The target was the TRAM domain of ribosomal protein uS12 methylthiotransferase RimO from Gloeobacter violaceus.

Target sequence: ASQVGRVVPVLIEQENTQKKVWLGRSARFSPEIDGQVIVCGGAALNQLIPVRITAATPYDLCGEVFQ

Starting nanobody, numbered sequentially along the chain: QVQLQESGGGLVQAGGSLRLSCAASGRTSGILMMGWYRQAPGKEREFVATISKYGSPDYADSVKGRFTISRDNAKNTVYLQMNSLKPEDTAVYYCAALVLESDHEHFTVDDLTVYWGQGTQVTVSS

Structure prediction before any mutation:
């Protein structure tokens, strides 16, 4: 099922400054989602923030900060 | 596979304003974020502003309150409104687009490609 367009909480764990993205996790996908969530937009480390999903596979997610 | 075309640069006196535009063409469906970077003489390229696919902006501290980024999704175009310009804003401004280039079921940050425009000169005289 497509997750694109849904807003999910993501715990921000890392910044990738070269690509200007953040990396985090969402418990909503933990058994089937292996990796980190790639997040565009302004965020901060160790925050749990709402993220709108922009791309999804069975294994990986991209999203952007939802305000 | 994405091409970016900037416009709107020029010479302006301190305190003035300019509006930059960047139109994206090609395979634009994978664009996750677009934005602006700048490079002053003798310095490394630095972040100015980005705007995400759904419109969330982010700014460098040095431009907050003076610059506004926006986008027109129908035209695949982003704009940078630059107000209260200072001589230290003088630089070549580059449009950038962050694109997810993988059709695989697994992807990482290494599957993100940054495309760059050719740059447009902004010169702010004192």
């Amino acid at each position: 099922a497509s997750q694109v367009g849904r807003v999910v909480p993501v715990l921000i764990e890392q910044e990738n400054t070269q690509k200007k993205v953040w990396l985090g996790r969402s418990a909503r996908f933990s058994p089937e989602i292996d990796g980190q969530v790639i997040v565009c937009g302004g965020a901060a480390l160790n925050q749990l923030i709402p993220v709108r999903i922009t791309a999804a596979t069975p294994y990986d997610l991209c999203g952007e900060v939802f305000q | 596979q994405v091409q970016l075309q900037e416009s709107g640069g020029g010479l302006v006196q301190a305190g003035g304003s300019l509006r930059l535009s960047c139109a994206a063409s090609g395979r634009t469906s994978g664009i996750l974020m677009m934005g602006w970077y700048r490079q002053a003489p003798g310095k490394e390229r630095e972040f100015v502003a980005t705007i995400s696919k759904y419109g969330s902006p982010d700014y460098a501290d040095s431009v907050k309150g003076r610059f506004t980024i926006s986008r027109d999704n129908a035209k695949n175009t982003v704009y940078l409104q630059m107000n209260s310009l200072k001589p230290e804003d003088t630089a070549v401004y580059y449009c950038a687009a962050l694109v997810l280039e993988s059709d695989h079921e697994h992807f990482t940050v290494d599957d993100l490609t940054v495309y760059w425009g050719q740059g447009t000169q902004v010169t702010v005289s004192s």

All structures and outcomes below were predicted rather than measured, and real binding may differ.

## Mutant S52R

In the binder's CDR2, S52R replaced a serine that lay against target E64 and hydrogen-bonded to it. The predicted effect was strongly negative relative to the starting design, and no reliable binding pose emerged. Although arginine could in principle pair with the glutamate, it was probably too long for this site.

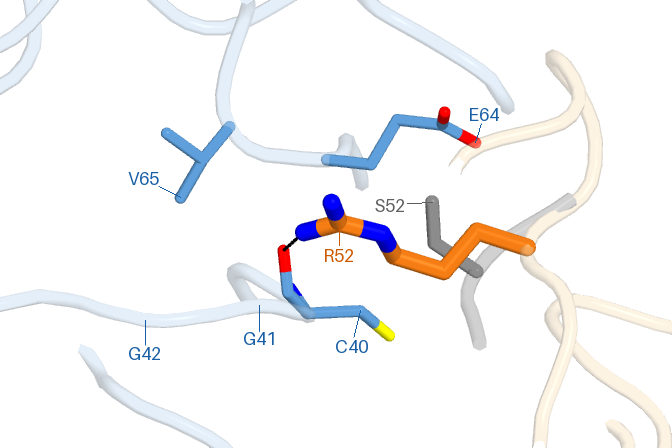
S52R near target C40, E64 and V65, with the old side chain in gray, the new one in orange and target residues in blue. Here and below, any dashes link polar atoms that lie close in one sampled model; the discussion ignores those that don't recur across predictions.

## Mutant L100H

L100H changed a CDR3 leucine that only grazed target A55 and C62. Predicted affinity fell sharply. The binder could not be placed with confidence, and the leucine's slight contacts do not explain so large a loss.

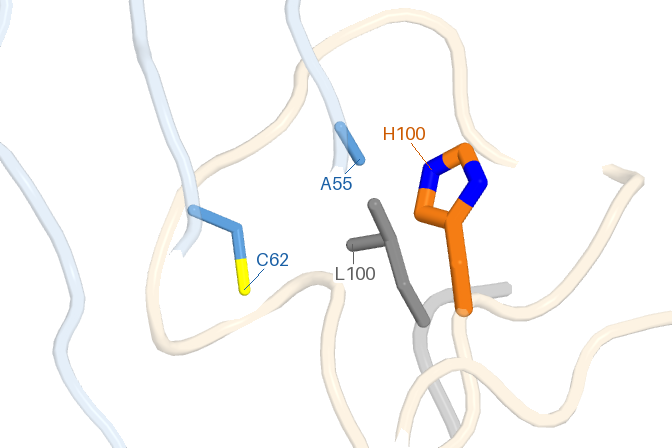
L100H beside target A55 and C62.

## Mutant Y54Q/E105K/F107N

Y54Q/E105K/F107N altered CDR2 and CDR3. Binder Y54 had rested on target R52, T54 and E64, binder E105 on target Y59, and binder F107 on target I38, T57 and D60 through C62. Each also made a backbone hydrogen bond. The combination was predicted to be highly deleterious and gave no dependable pose. Lost aromatic packing may have contributed, but no single mutation could be blamed.

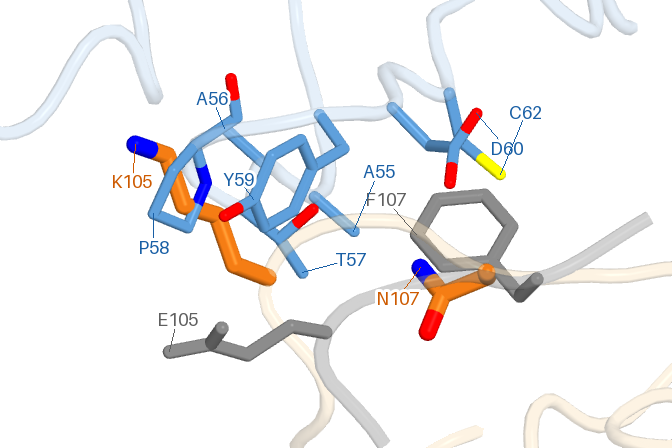
F107N and E105K laid onto the earlier design's pose, near target T57, Y59, D60 and C62.

## Mutant E105Y

E105Y replaced the glutamate that leaned on target Y59 and made a backbone hydrogen bond to target T57. This mutation was expected to reduce affinity, so the starting design was retained. The mutant's pose was uncertain, leaving no contacts to explain the result.

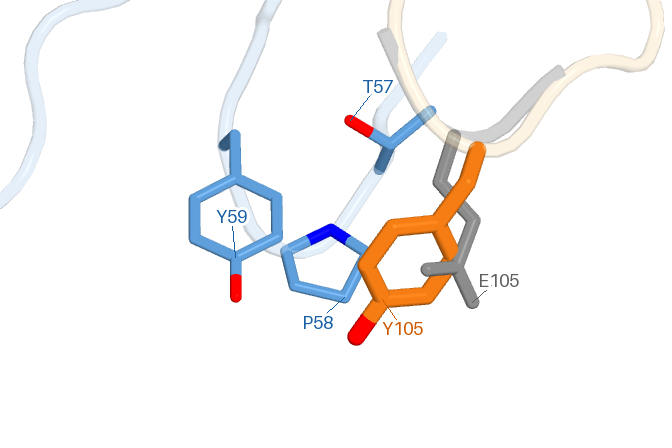
E105Y with target T57, P58 and Y59.

## Mutant S56A/H104G/E105D

S56A/H104G/E105D changed a serine hydrogen-bonded to the backbone of target V65, a histidine in marginal contact with target T57, and the glutamate beside target T57 and Y59. Predicted affinity rose, and the mutant became the best design so far. Binder D105 kept the backbone bond and extended its packing to target P58, while binder A56 lost the serine's bond and G104 remained peripheral. The shorter acid or the flexible glycine may have helped CDR3 settle, although their effects were not separated.

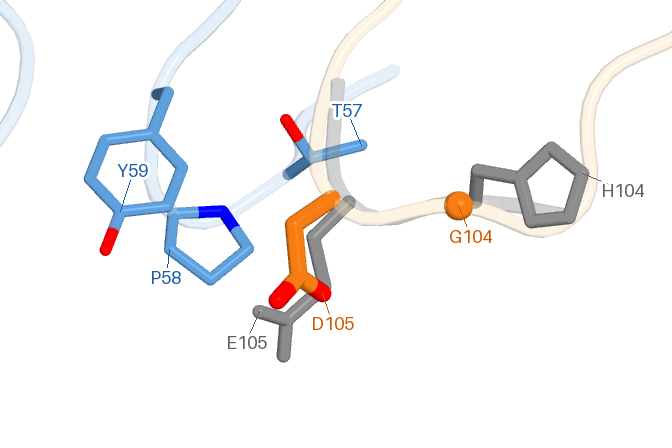
E105D and H104G alongside target T57, P58 and Y59.

## Mutant F107I

F107I exchanged the ring that contacted target I38, T57 and D60 through C62 for a smaller, branched side chain. The mutation was predicted to stabilize the complex and was carried forward. Isoleucine gave up target I38 and L61 but kept the other contacts, including the backbone bond to target D60. Binder D105 gained a backbone-to-backbone hydrogen bond with target Y59, suggesting that less bulk let the two chains align better.

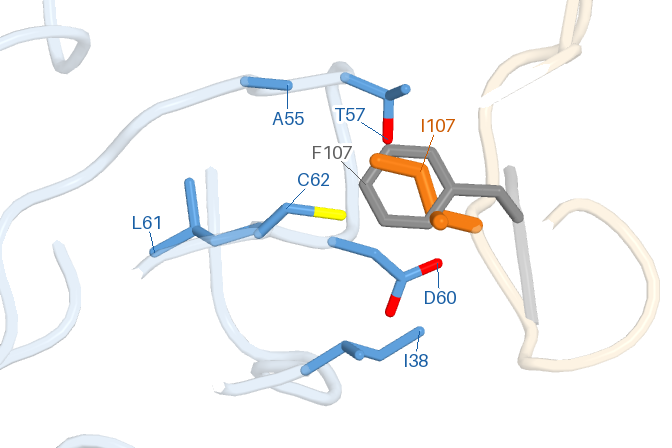
F107I among target I38, T57, D60, L61 and C62.

## Mutant Y54N

Y54N removed the CDR2 ring lying across target R52, T54 and E64. The predicted effect was negative. Asparagine kept the backbone bond to target E64 and added another hydrogen bond there, but lost the other packing, and binder L32 lost its contact with target C62. The extra polar bond apparently could not replace a broad aromatic surface.

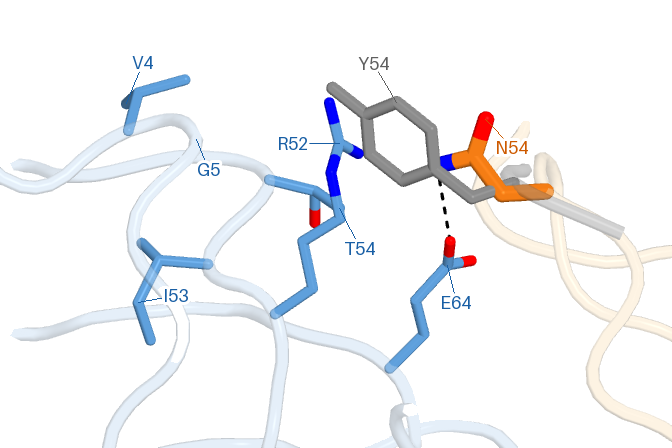
Y54N near target R52, T54 and E64.

## Mutant D103P/D105Y/H106T

D103P/D105Y/H106T lay within CDR3. Binder D103 had no consistent partner, binder D105 ran along target T57 through Y59, and binder H106 touched target Y59 and hydrogen-bonded to target D60. The set was predicted to be neutral and was not adopted. The tyrosine preserved the backbone bonds, while the threonine lost the histidine's hydrogen bond. New packing of the proline on target T57 and of binder I107 on target L61 may have offset that loss.

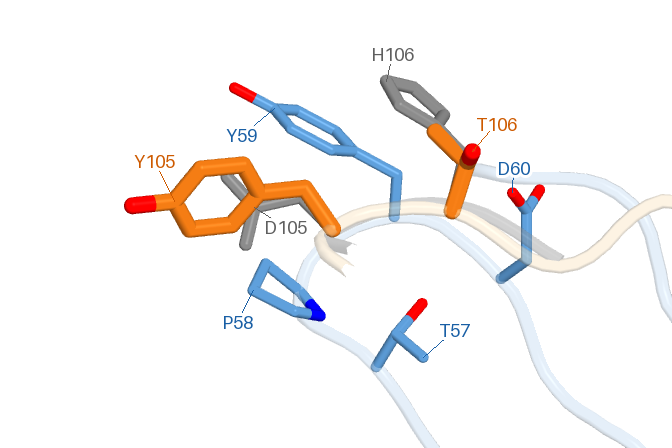
D105Y and H106T with target T57 through D60.

## Mutant Y54E/L98Y/V109D

Y54E/L98Y/V109D replaced the tyrosine covering target R52, T54 and E64, a leucine brushing target K19, V21 and C40, and a valine resting on target L23. It was predicted to destabilize the complex severely. Binder Y98 formed hydrogen bonds to the backbone of target K19 and K20, and binder D109 to target N16, while packing shifted elsewhere. However, binder E54 now sat close to target E64. Repulsion between these acids and loss of the ring plausibly outweighed the new bonds, though the mutations were tested only together.

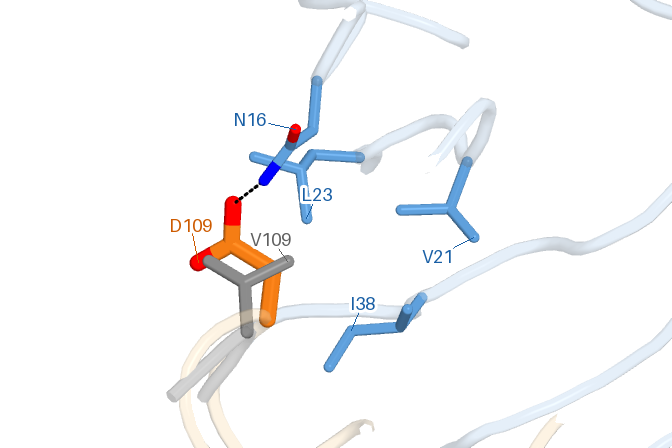
V109D among target N16, V21, L23 and I38.

## Mutant S52T

S52T added a methyl group to the serine hydrogen-bonded to target E64. The change was expected to enhance affinity, making this the best design so far. Threonine retained the bond and also packed against target C40, as did binder L32. The methyl probably filled a small gap while leaving the hydroxyl available.

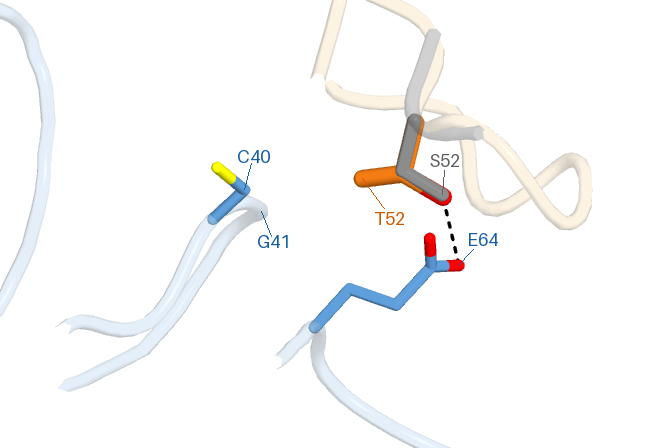
S52T beside target C40, G41 and E64.

## Mutant D58N

D58N neutralized a CDR2 aspartate that formed a salt bridge with target K20 and touched target G42. Predicted affinity fell. Asparagine kept the glycine contact but not the salt bridge, and binder A56 gained a contact with target Q67. Because aspartate and asparagine are similar in size, the lost charge was the likely cause.

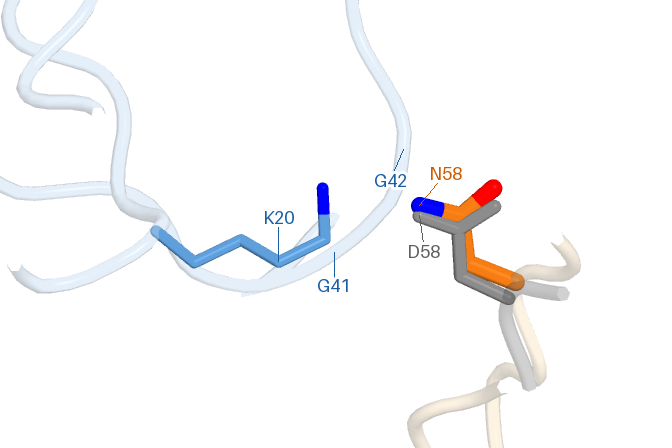
D58N near target K20, G41 and G42.

## Mutant I107W

I107W put a large indole where isoleucine had contacted target T57, D60 and C62. It was predicted to be deleterious. Tryptophan additionally reached target A55, A56 and L61, but binder D105 lost its packing on target P58 and its backbone bond with target Y59, and binder L98 lost contact with target K19. The added bulk seemed to win local contacts at the expense of the loop's overall fit.

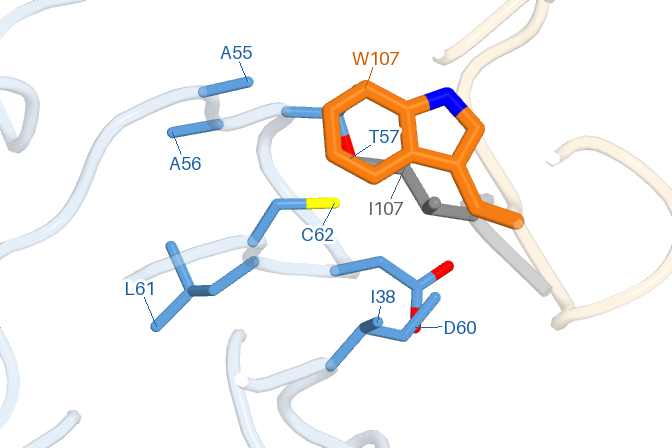
I107W among target A55, A56, T57, D60, L61 and C62.

## Mutant D58G

D58G removed the side chain that paired with target K20 and lay against target G42. The predicted effect was strongly negative. Glycine made no lasting contact with the target. Losing the packing as well as the charge, perhaps with added backbone flexibility, could explain why it fared worse than asparagine.

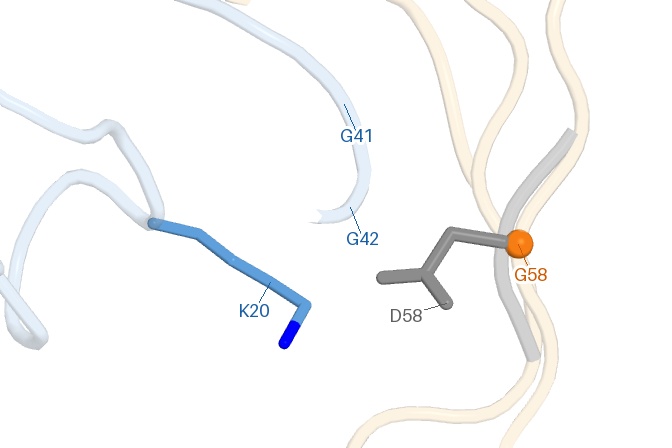
D58G with target K20, G41 and G42.

## Mutant V109T

V109T introduced a hydroxyl where valine touched target N16, K19 and L23. Predicted affinity was essentially unchanged, and valine was retained. Threonine kept the contact with target N16 and a backbone bond to target K19 but lost the remaining packing, which suggested that this packing contributed little.

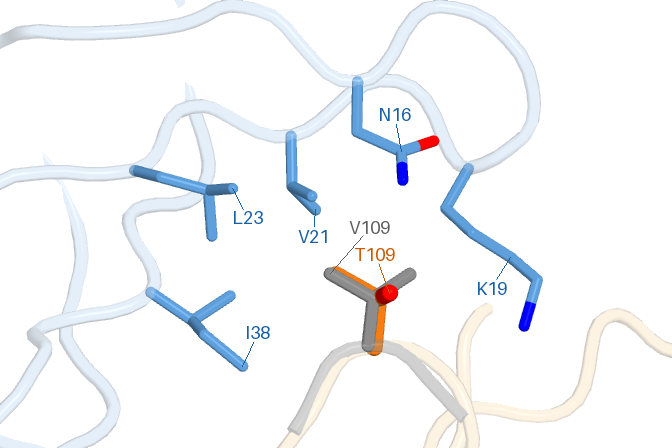
V109T near target N16, K19 and L23.

## Mutant D105L

D105L replaced the aspartate that lay on target P58 and Y59 and made backbone bonds to target T57 and Y59. The mutation was predicted to be neutral and was not kept. Leucine reproduced these interactions, and binder I107 gained contact with target A56. In this background, the position appeared to depend more on its backbone than on its charge.

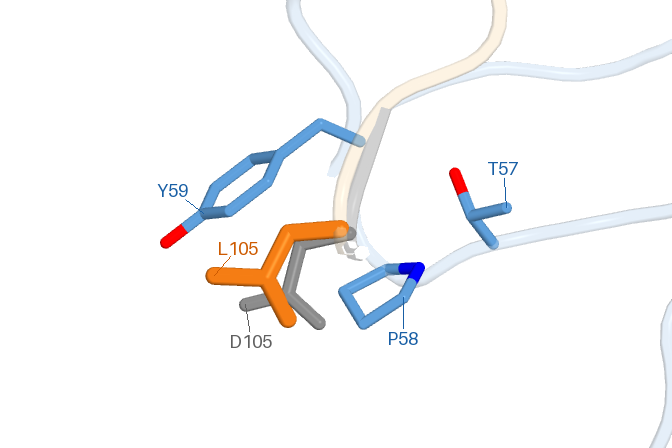
D105L alongside target T57, P58 and Y59.

## Mutant T52K/A56F/D58H

T52K/A56F/D58H enlarged the threonine contacting target C40 and E64, the alanine skimming target E64 and V65, and the aspartate paired with target K20. The mutant was expected to reduce affinity greatly, and its pose was unresolved. Crowding at binder position 52 and loss of the salt bridge would both agree with the earlier single mutants.

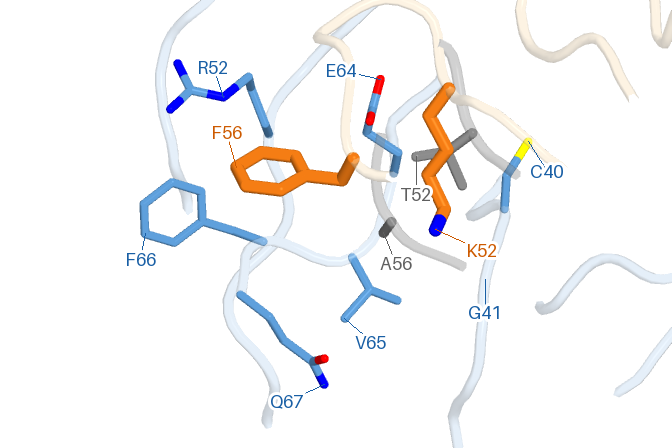
T52K and A56F near target C40, E64 and V65.

## Mutant L32Y/Y54L/L112P

L32Y/Y54L/L112P affected every CDR. Binder L32 had contacted target C40 and C62, and binder Y54 target R52, T54 and E64. Binder L112 had rested on target V21 and I38, with a backbone bond to target K19. Predicted affinity fell steeply, and no credible pose remained. Proline may have distorted CDR3, or the other mutations may have spoiled the packing, but their shares were unknown.

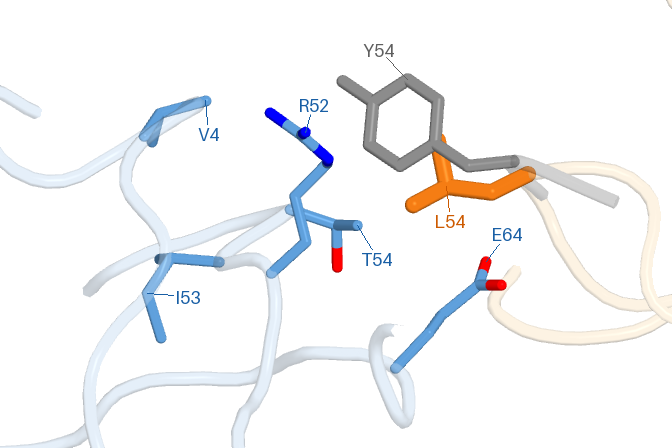
Y54L beside target R52, T54 and E64.

## Final design and target preferences

The best design overall carried S52T/S56A/H104G/E105D/F107I. Its interface was confidently modelled, and its predicted affinity was far above that of the starting nanobody.

Final sequence: QVQLQESGGGLVQAGGSLRLSCAASGRTSGILMMGWYRQAPGKEREFVATITKYGAPDYADSVKGRFTISRDNAKNTVYLQMNSLKPEDTAVYYCAALVLESDGDHITVDDLTVYWGQGTQVTVSS

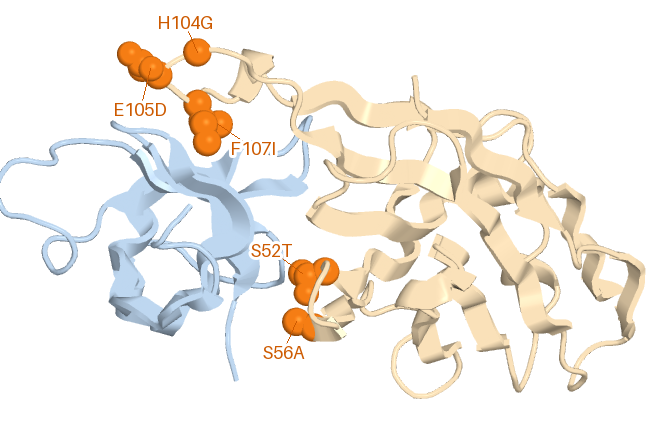
The final complex, with the target in pale blue, the binder in pale orange and side chains that differ from the start as orange spheres.

In the binder's CDR2, the predictions favored a small hydroxyl-bearing residue at 52, preferably threonine, against target C40 and E64. They also favored tyrosine at 54, spanning target R52, T54 and E64, and aspartate at 58, paired with target K20.

In CDR3, they favored a medium-sized hydrophobic residue at 107, with isoleucine ahead of the larger aromatics, and backbone hydrogen bonds to target T57, Y59, D60 and K19. Binder position 109 tolerated threonine. Position 105 accepted aspartate or leucine in the later designs, whereas tyrosine was unfavorable at the start and neutral in a later combination. Binder leucines 32, 100 and 112 covered the nonpolar target residues C40, C62, V21 and I38, although only leucine 100 was tested alone.

The predictions argued against long basic side chains at binder position 52, loss of the ring at 54 or the charge at 58, histidine at 100 and tryptophan at 107. Added contacts did not guarantee improvement when existing packing or backbone bonds were lost.